Shaping a nanobody against a Staphylococcaceae phage protein

The surface that this nanobody covers on its target, a phage protein from Staphylococcaceae, is made of helices and their adjoining loops, where hydrophobic side chains lie among histidines and other polar groups. Nothing here has been tested at the bench: the structures and all effects on binding are computed predictions.

Target sequence: MNYFLAIFKGKETDIKIITETKVIDEKSVSVPSHNYVKSLAEEIIELSHQNNLFHNDIKGIGLNIDDPEHIGYNSVESLKNDMTSTFGFEAIIDNDYEDLLVQLMK

Starting nanobody: EVQLVESGGGLVQPGGSLTLSCAASGSTSGIVSMAWYRQAPGKKRELVAGIMRYDITGYMDSVKGRFTISRDNAKNSVYLQMNSLRAEDTAVYYCAAIMGIRRREEYWGQGTLVTVSS

In silico complex, binder last:
């Protein structure tokens, strides 16, 4: 199973395409806070296509972020809804990286 | 249920251009993404370009800068503009659509042949 993973670091976001056992590809990108979800999707979809992976090959996306307000959201629920709508599959958001992975791969 | 019909394939010289069209009909409001794939004889089918909601697009490396995917929501159609065509672009091109978030059903067109030859 393939997953998208994003790690918010403020100025940059680490994006990864992962399986249960390995990282297929990754890079650090500058993602604007004011249009974060759409800009994130543009970057990670491009990385995905470079690896010959498209929508039906991806089971979900995880975002590791401390506080949704850093990217303009007033709740985790509103961020999750926007991500799910944008990507077309369920989004998992958690500030704990290991809990995020458990939820994403469940 | 969705039906997809491709058109616009044909014979073209290297360096030439073609526009492929994919018209979607039926229950199209549930489509979350559409893509173009291609399959050359004896090769695995490969993703060429995809378009998601909000016109978020992606391309395979070998076509980036030469091909452009676009959508006309009023016509329920997706297009692939192919420029600077090469012999290795010769393939049957397929349109695909992904329906819904939970049940995520795939629909495929029957394909249109593109031949790039002198």
């Amino acid at each position: 199973m393939n997953y998208f993973l994003a790690i918010f670091k403020g100025k940059e976001t680490d994006i990864k395409i992962i399986t249960e056992t390995k990282v297929i590809d990754e890079k650090s990108v500058s993602v604007p806070s004011h249009n974060y979800v759409k800009s994130l999707a543009e970057e990670i979809i491009e990385l995905s296509h470079q690896n010959n992976l498209f929508h039906n090959d991806i089971k979900g996306i995880g975002l590791n972020i401390d506080d949704p307000e850093h990217i303009g959201y007033n709740s985790v629920e509103s961020l999750k809804n926007d991500m799910t709508s944008t990507f077309g599959f369920e989004a998992i958001i958690d500030n704990d990286y290991e809990d995020l992975l458990v939820q994403l791969m469940k | 249920e969705v039906q997809l019909v491709e058109s616009g394939g044909g014979l073209v010289q290297p360096g030439g251009s073609l526009t492929l069209s994919c018209a979607a009909s039926g229950s199209t409001s549930g489509i979350v993404s559409m893509a173009w794939y291609r399959q050359a004889p004896g090769k695995k089918r490969e993703l060429v370009a995809g378009i998601m909601r909000y016109d978020i697009t992606g391309y395979m490396d070998s076509v980036k800068g030469r091909f452009t995917i676009s959508r006309d929501n009023a016509k329920n159609s997706v297009y692939l503009q192919m420029n600077s065509l090469r012999a290795e672009d010769t393939a049957v091109y397929y349109c695909a659509a992904i329906m819904g978030i939970r049940r995520r059903e795939e629909y495929w067109g029957q394909g249109t042949l593109v031949t790039v030859s002198s």

Residues are numbered sequentially along each chain, not by an antibody scheme. Each variant is made from and compared with the baseline, the best design so far, which is initially the starting nanobody.

The first variant has arginine in place of Ser33 in CDR1 and serine in place of Arg53 in CDR2, and is predicted to bind far worse. In the baseline, Ser33 rests against target Phe54 and His55, while Arg53 only grazes target Ser85. The variant cannot be placed reliably. Crowding by the new arginine is plausible, but the two mutations cannot be separated.

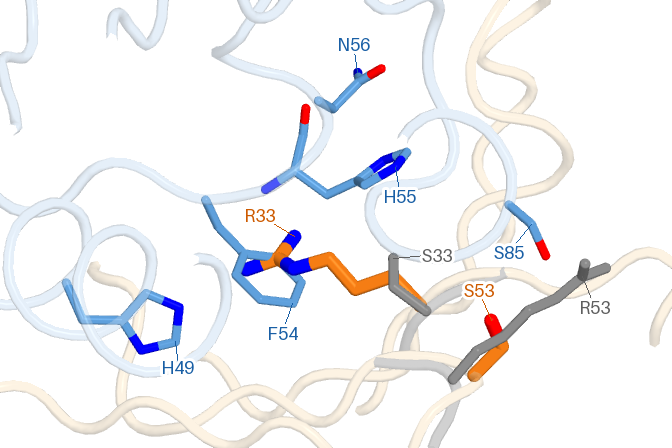
Arginine 33 and serine 53 overlaid on the baseline pose near target Phe54, His55 and Ser85, with old side chains gray, new ones orange and target residues blue. In every panel, a dashed line is a polar contact in that particular model; the discussion ignores those that don't recur across predictions.

With isoleucine in place of Ser33, the predicted effect is negative. No dependable binding geometry emerges, which suggests that a branched side chain is too bulky where serine meets target Phe54 and His55.

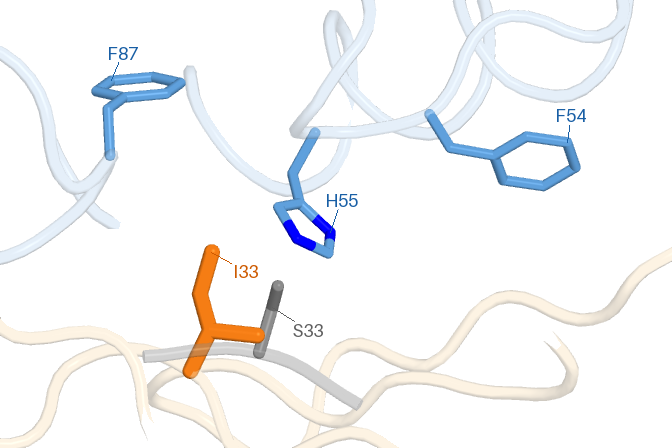
Isoleucine in place of Ser33, with target Phe54, His55 and Phe87.

Valine in place of Ile101, in CDR3, leaves predicted binding about the same. The shorter side chain keeps target Gly88 and Phe89 but no longer reaches target Thr84, a contact that apparently matters little. The baseline retains isoleucine.

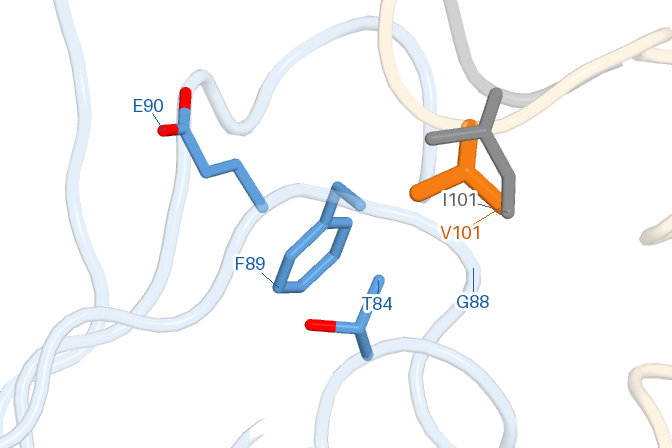
Valine in place of Ile101, with target Thr84, Gly88 and Phe89.

A variant with lysine in place of Gly58, in CDR2, is expected to be a much weaker binder. The glycine backbone hydrogen-bonds to target His49, and so close an approach may leave little room for lysine, which yields no trustworthy pose.

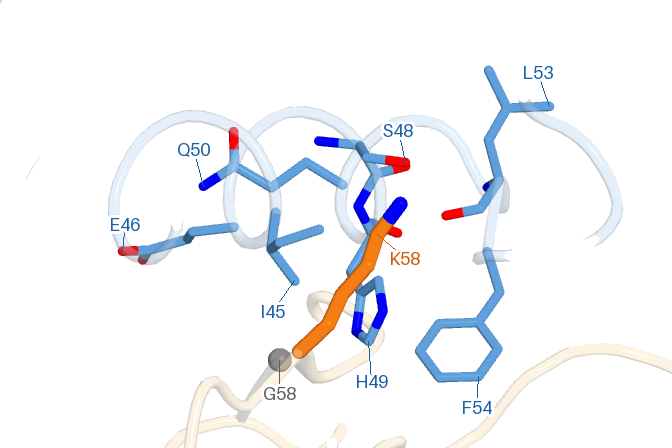
Lysine in place of Gly58, overlaid on the baseline pose near target Ile45, Glu46 and His49.

With alanine in place of Ser33, the modelled interface improves greatly. Alanine touches the same target residues, Phe54 and His55, and probably suits their rings because it stays small without burying a hydroxyl. Elsewhere, binder Val32 reaches target Gly88, binder Leu47 meets target Asn52, and binder Tyr37 hydrogen-bonds to target Asn56, although binder Tyr54 loses its bond to target Ser85. This variant becomes the baseline.

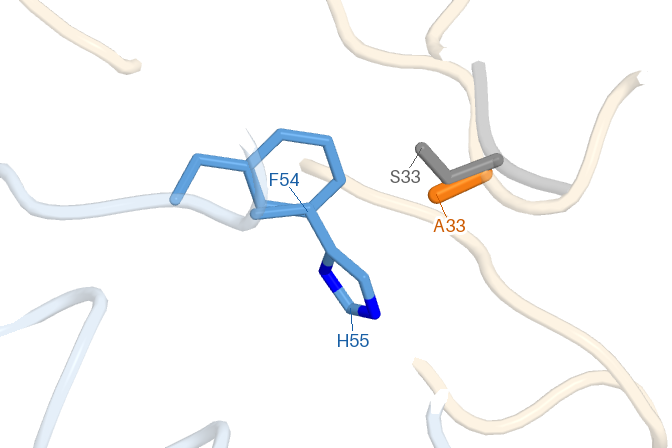
Alanine in place of Ser33, with target Phe54 and His55.

Phenylalanine in place of Ile56, in CDR2, has a strongly negative predicted effect. Isoleucine lies along a target helix, against Lys38, Ala41, Glu42 and Ile45. The larger, rigid ring may not fit there, and the variant's placement is uncertain.

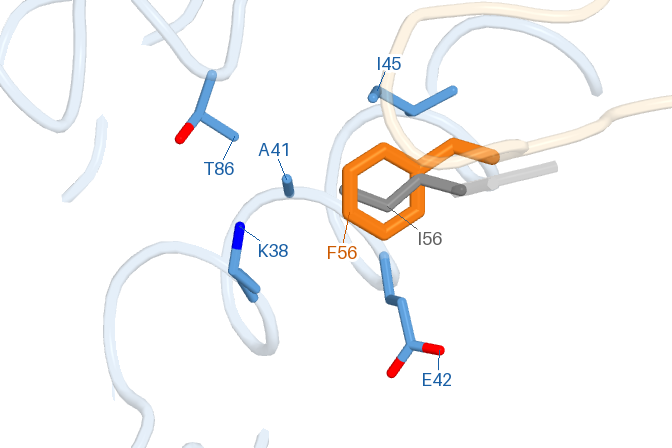
Phenylalanine in place of Ile56, with target Lys38, Ala41, Glu42 and Ile45.

With leucine in place of Ile51, also in CDR2, the nanobody is predicted to bind much more weakly. Either residue merely brushes target Phe54, so direct contacts do not explain the result. Among other shifts, binder Tyr37 loses its hydrogen bond to target Asn56, hinting at an indirect effect.

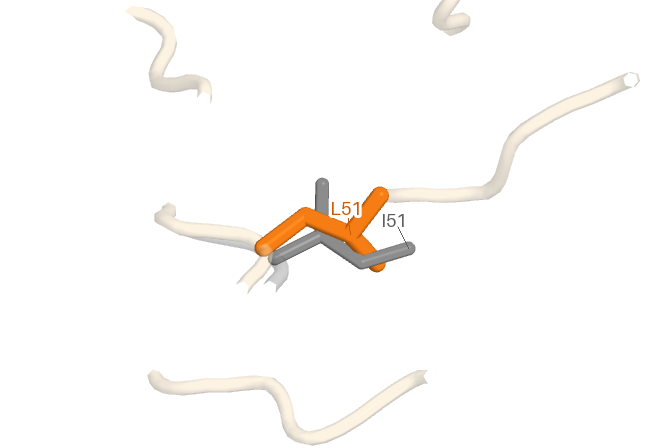
Leucine in place of Ile51, with no target residue near enough to draw.

Tyrosine in place of Met52 in CDR2, together with aspartate in place of Arg103 in CDR3, gives a variant predicted to bind better. Methionine contacts target Ile45, His55, Thr86 and Phe87. Tyrosine keeps Ile45, lies against target His49 and Phe54, and hydrogen-bonds to His49. Binder position 103 has no lasting contact before or after, so tyrosine is the likelier cause, though this pairing cannot prove it. Both mutations are carried forward.

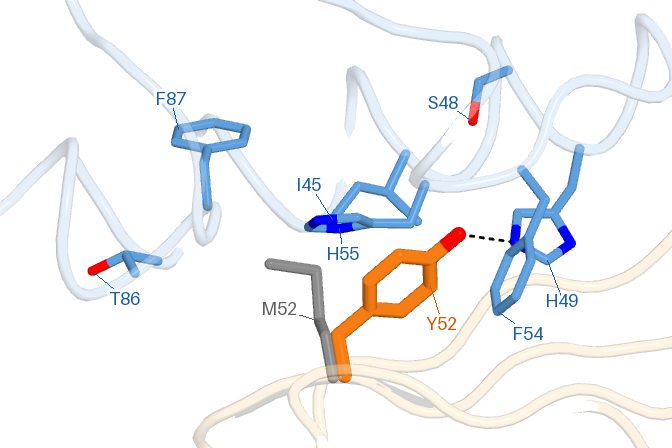
Tyrosine in place of Met52, with target Ile45, His49, Phe54 and His55.

The modelled interface deteriorates sharply with tryptophan in place of Tyr52 and leucine in place of Gly58. Both original residues hydrogen-bond to target His49. Enlarging them together may overfill that region, and no convincing complex results.

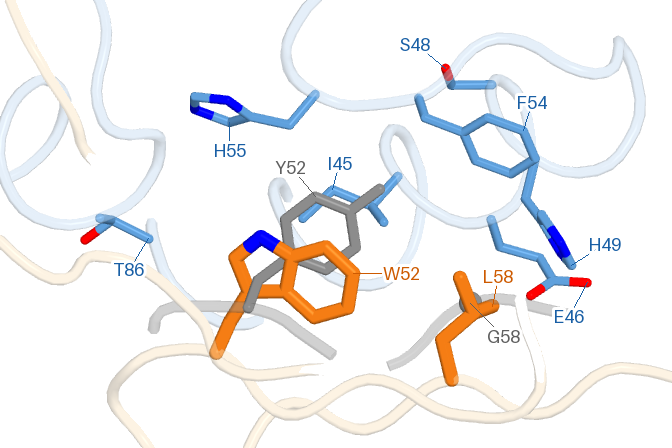
Tryptophan 52 and leucine 58, with target Ile45, His49 and Phe54.

Methionine in place of Gly58 gives a nanobody predicted to bind far worse. Glycine's backbone bond to target His49 gives way to an unresolved pose, suggesting that even a flexible side chain is hard to accommodate.

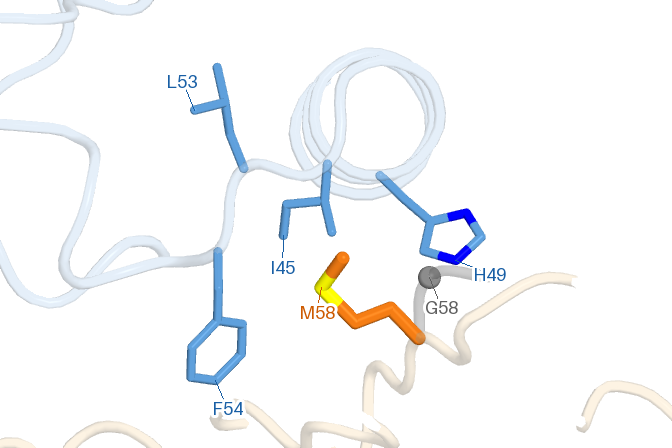
Methionine in place of Gly58, with target Ile45, His49, Leu53 and Phe54.

For histidine in place of Gly58, the predicted effect is strongly negative. Histidine could in principle stack or hydrogen-bond with target His49, glycine's partner, yet the variant finds no reliable position. Space seems to matter more here than side-chain chemistry.

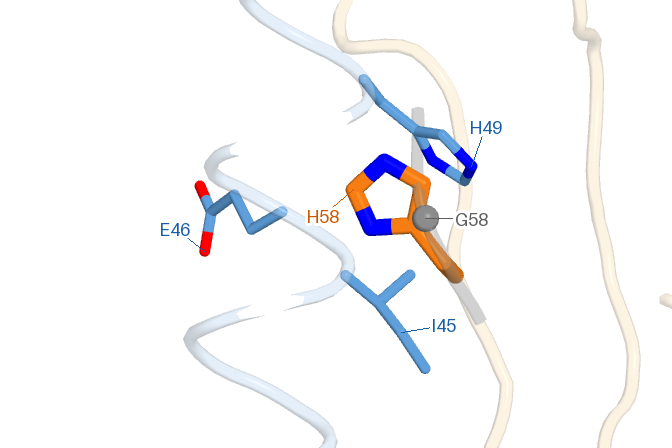
Histidine in place of Gly58, with target Ile45, Glu46 and His49.

With proline in place of Tyr52 and tyrosine in place of Arg53, a much weaker binder is expected. Arg53 only skims target Ser85 and Thr86, whereas Tyr52 supplies ring packing and a bond to target His49. Proline removes that ring and may distort the loop, but the pose is too uncertain to assign blame.

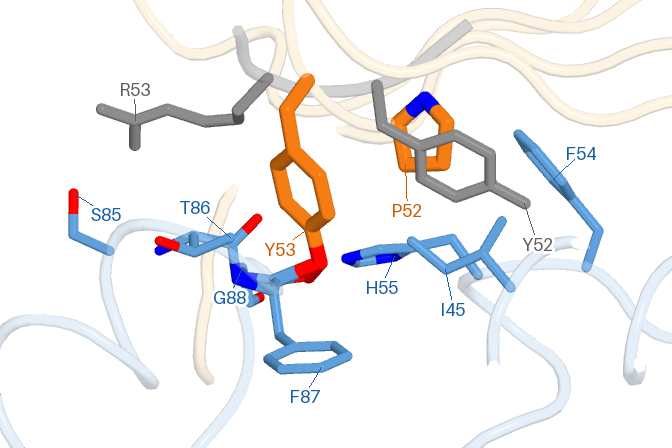
Proline 52 and tyrosine 53, with target Ile45, Phe54, Ser85 and Thr86.

Methionine in place of Tyr52 and glycine in place of Tyr54 make the modelled interface deteriorate greatly. Methionine touches target Ile45 and Phe87 but misses His49 and Phe54. Glycine gives up the hydrogen bond to target Ser85 and the contact with Thr86, and scarcely reaches target Lys38. Either loss could contribute.

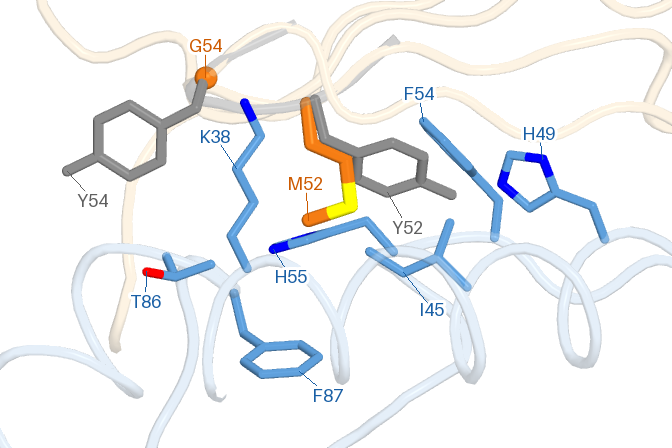
Methionine 52 and glycine 54, with target Lys38, Ile45, His49 and Thr86.

Tyrosine in place of Arg53, on its own, has a roughly neutral predicted effect. The ring settles against target Ser85, which arginine only skims, while binder Tyr54 loses its bond to that serine. The baseline stands, and this tolerance points to proline as the trouble in the earlier pair.

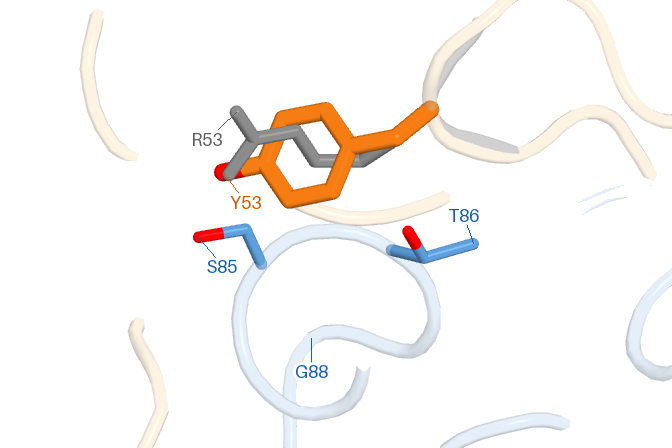
Tyrosine in place of Arg53, with target Ser85, Thr86 and Gly88.

With isoleucine in place of Tyr52, the nanobody is predicted to bind more weakly. Isoleucine contacts target Ile45 and His55, but neither His49 nor Phe54. This single mutation suggests that tyrosine's ring and hydroxyl offer more than hydrophobic packing alone.

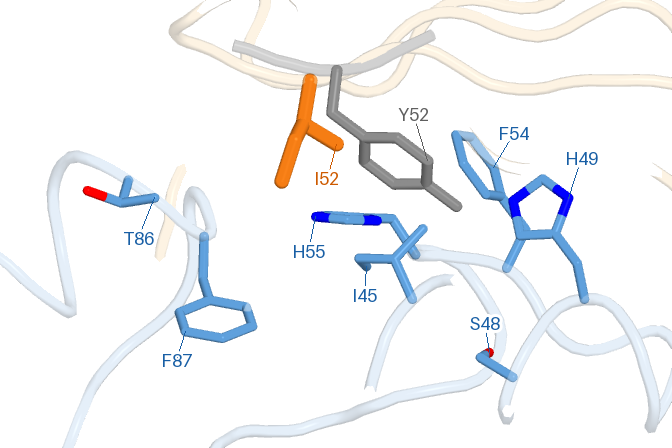
Isoleucine in place of Tyr52, with target Ile45, His49, Phe54 and His55.

With glutamine in place of Met99, in CDR3, the nanobody is predicted to bind more tightly. Neither residue holds a steady contact with the target, so the effect is presumably indirect. Binder Arg104 trades hydrogen bonding to target Asn56 for a bond to target His55, binder Tyr52 also reaches His55, and binder Val32 regains target Gly88. The mutation joins the baseline.

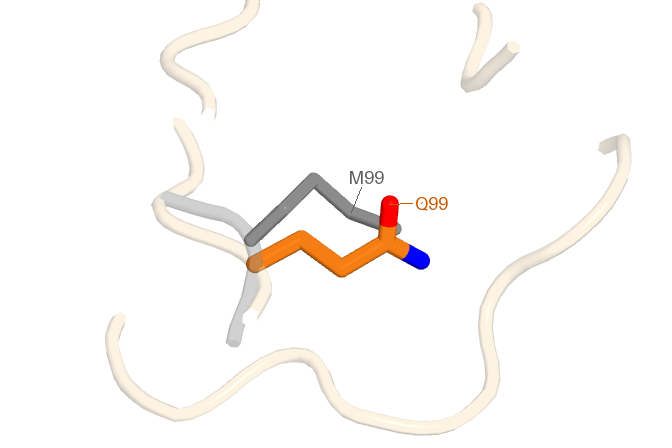
Glutamine in place of Met99, with no target residue near enough to draw.

Threonine in place of Val32 in CDR1, combined with isoleucine in place of Tyr52, is expected to give a weaker binder. Threonine keeps target Gly88 but loses His55, and isoleucine again forfeits target His49 and Phe54. Since isoleucine alone is already unfavorable, threonine's share is unclear.

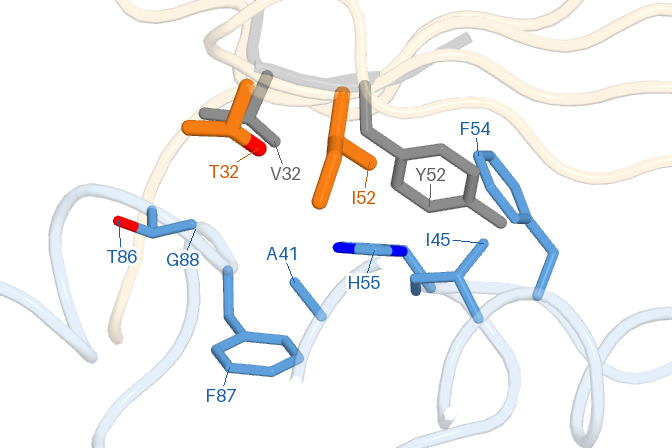
Threonine 32 and isoleucine 52, with target Ile45, Phe54, His55 and Gly88.

A variant with glutamine in place of Val32 and threonine in place of Gly58 is predicted to bind far worse. Glutamine preserves the contacts with target His55 and Gly88. Threonine sits against target Ile45 and His49 and hydrogen-bonds to the latter, but binder Tyr52 loses its hold on that histidine. Threonine may be displacing the tyrosine, though its effect is not isolated.

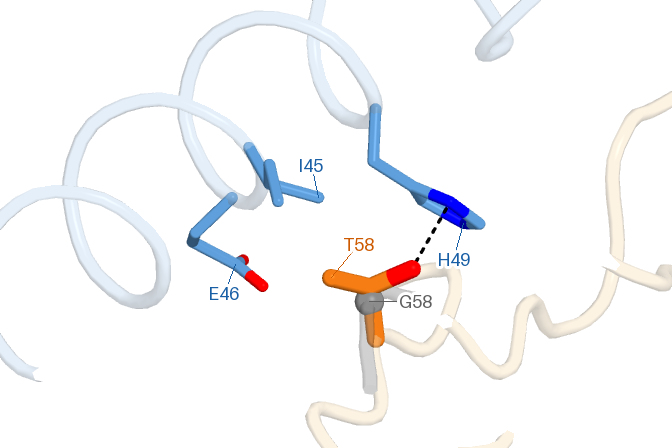
Threonine in place of Gly58, with target Ile45, Glu46 and His49.

For methionine in place of Tyr52 with leucine in place of Ile101, the predicted effect is strongly negative. Leucine keeps target Thr84, Gly88 and Phe89, whereas methionine retains target Ile45 and adds Phe87 but loses His49, Phe54 and His55. Those losses are the likelier cause, and a new salt bridge from binder Arg102 to target Glu90 does not compensate.

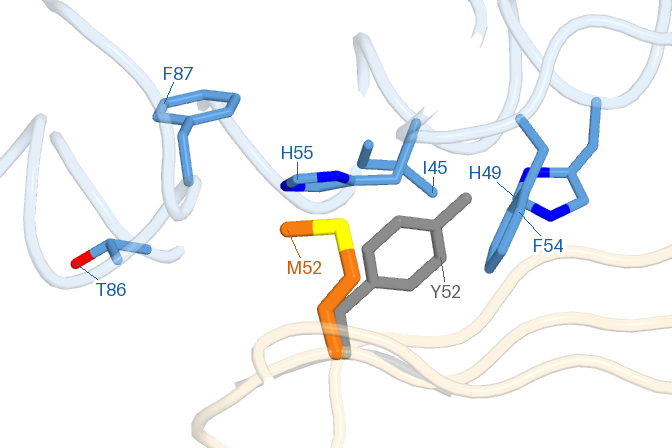
Methionine in place of Tyr52, with target Ile45, His49, Phe54 and Phe87.

The best design overall carries Ala33, Tyr52, Gln99 and Asp103. It is predicted to bind far better than the starting nanobody, and its interface is modelled with confidence.

Final nanobody: EVQLVESGGGLVQPGGSLTLSCAASGSTSGIVAMAWYRQAPGKKRELVAGIYRYDITGYMDSVKGRFTISRDNAKNSVYLQMNSLRAEDTAVYYCAAIQGIRDREEYWGQGTLVTVSS

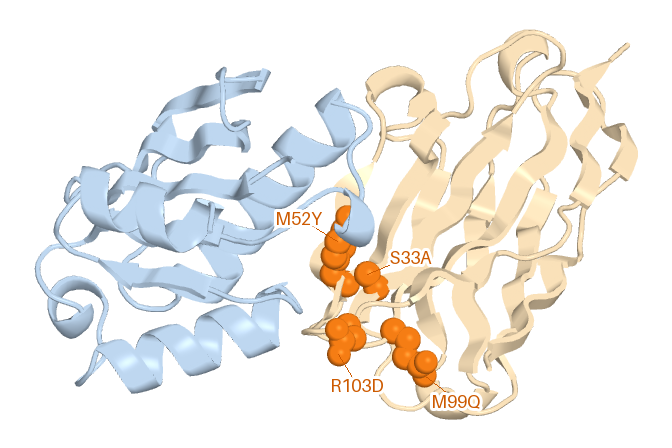
The whole final complex, with the target pale blue, the binder pale orange and side chains that differ from the start as orange spheres.

The predictions favor a binder that fits closely around target His49, Phe54 and His55. That means a small, nonpolar alanine at binder position 33, a tyrosine at 52 that both packs and hydrogen-bonds, and a glycine at 58 whose backbone can approach His49. Around this center, binder Ile56 covers the target helix, Tyr54 engages target Ser85 and Thr86, and Arg104 bonds to target His55. An aliphatic residue at binder position 101 covers target Gly88 and Phe89, with valine serving about as well as isoleucine.

The predictions disfavor added bulk at binder positions 33 and 56, every side chain tried at 58, and the variants that give up Tyr52. They also prefer isoleucine to leucine at 51 and glutamine to methionine at 99, so residues with little or no target contact should not be assumed free to change.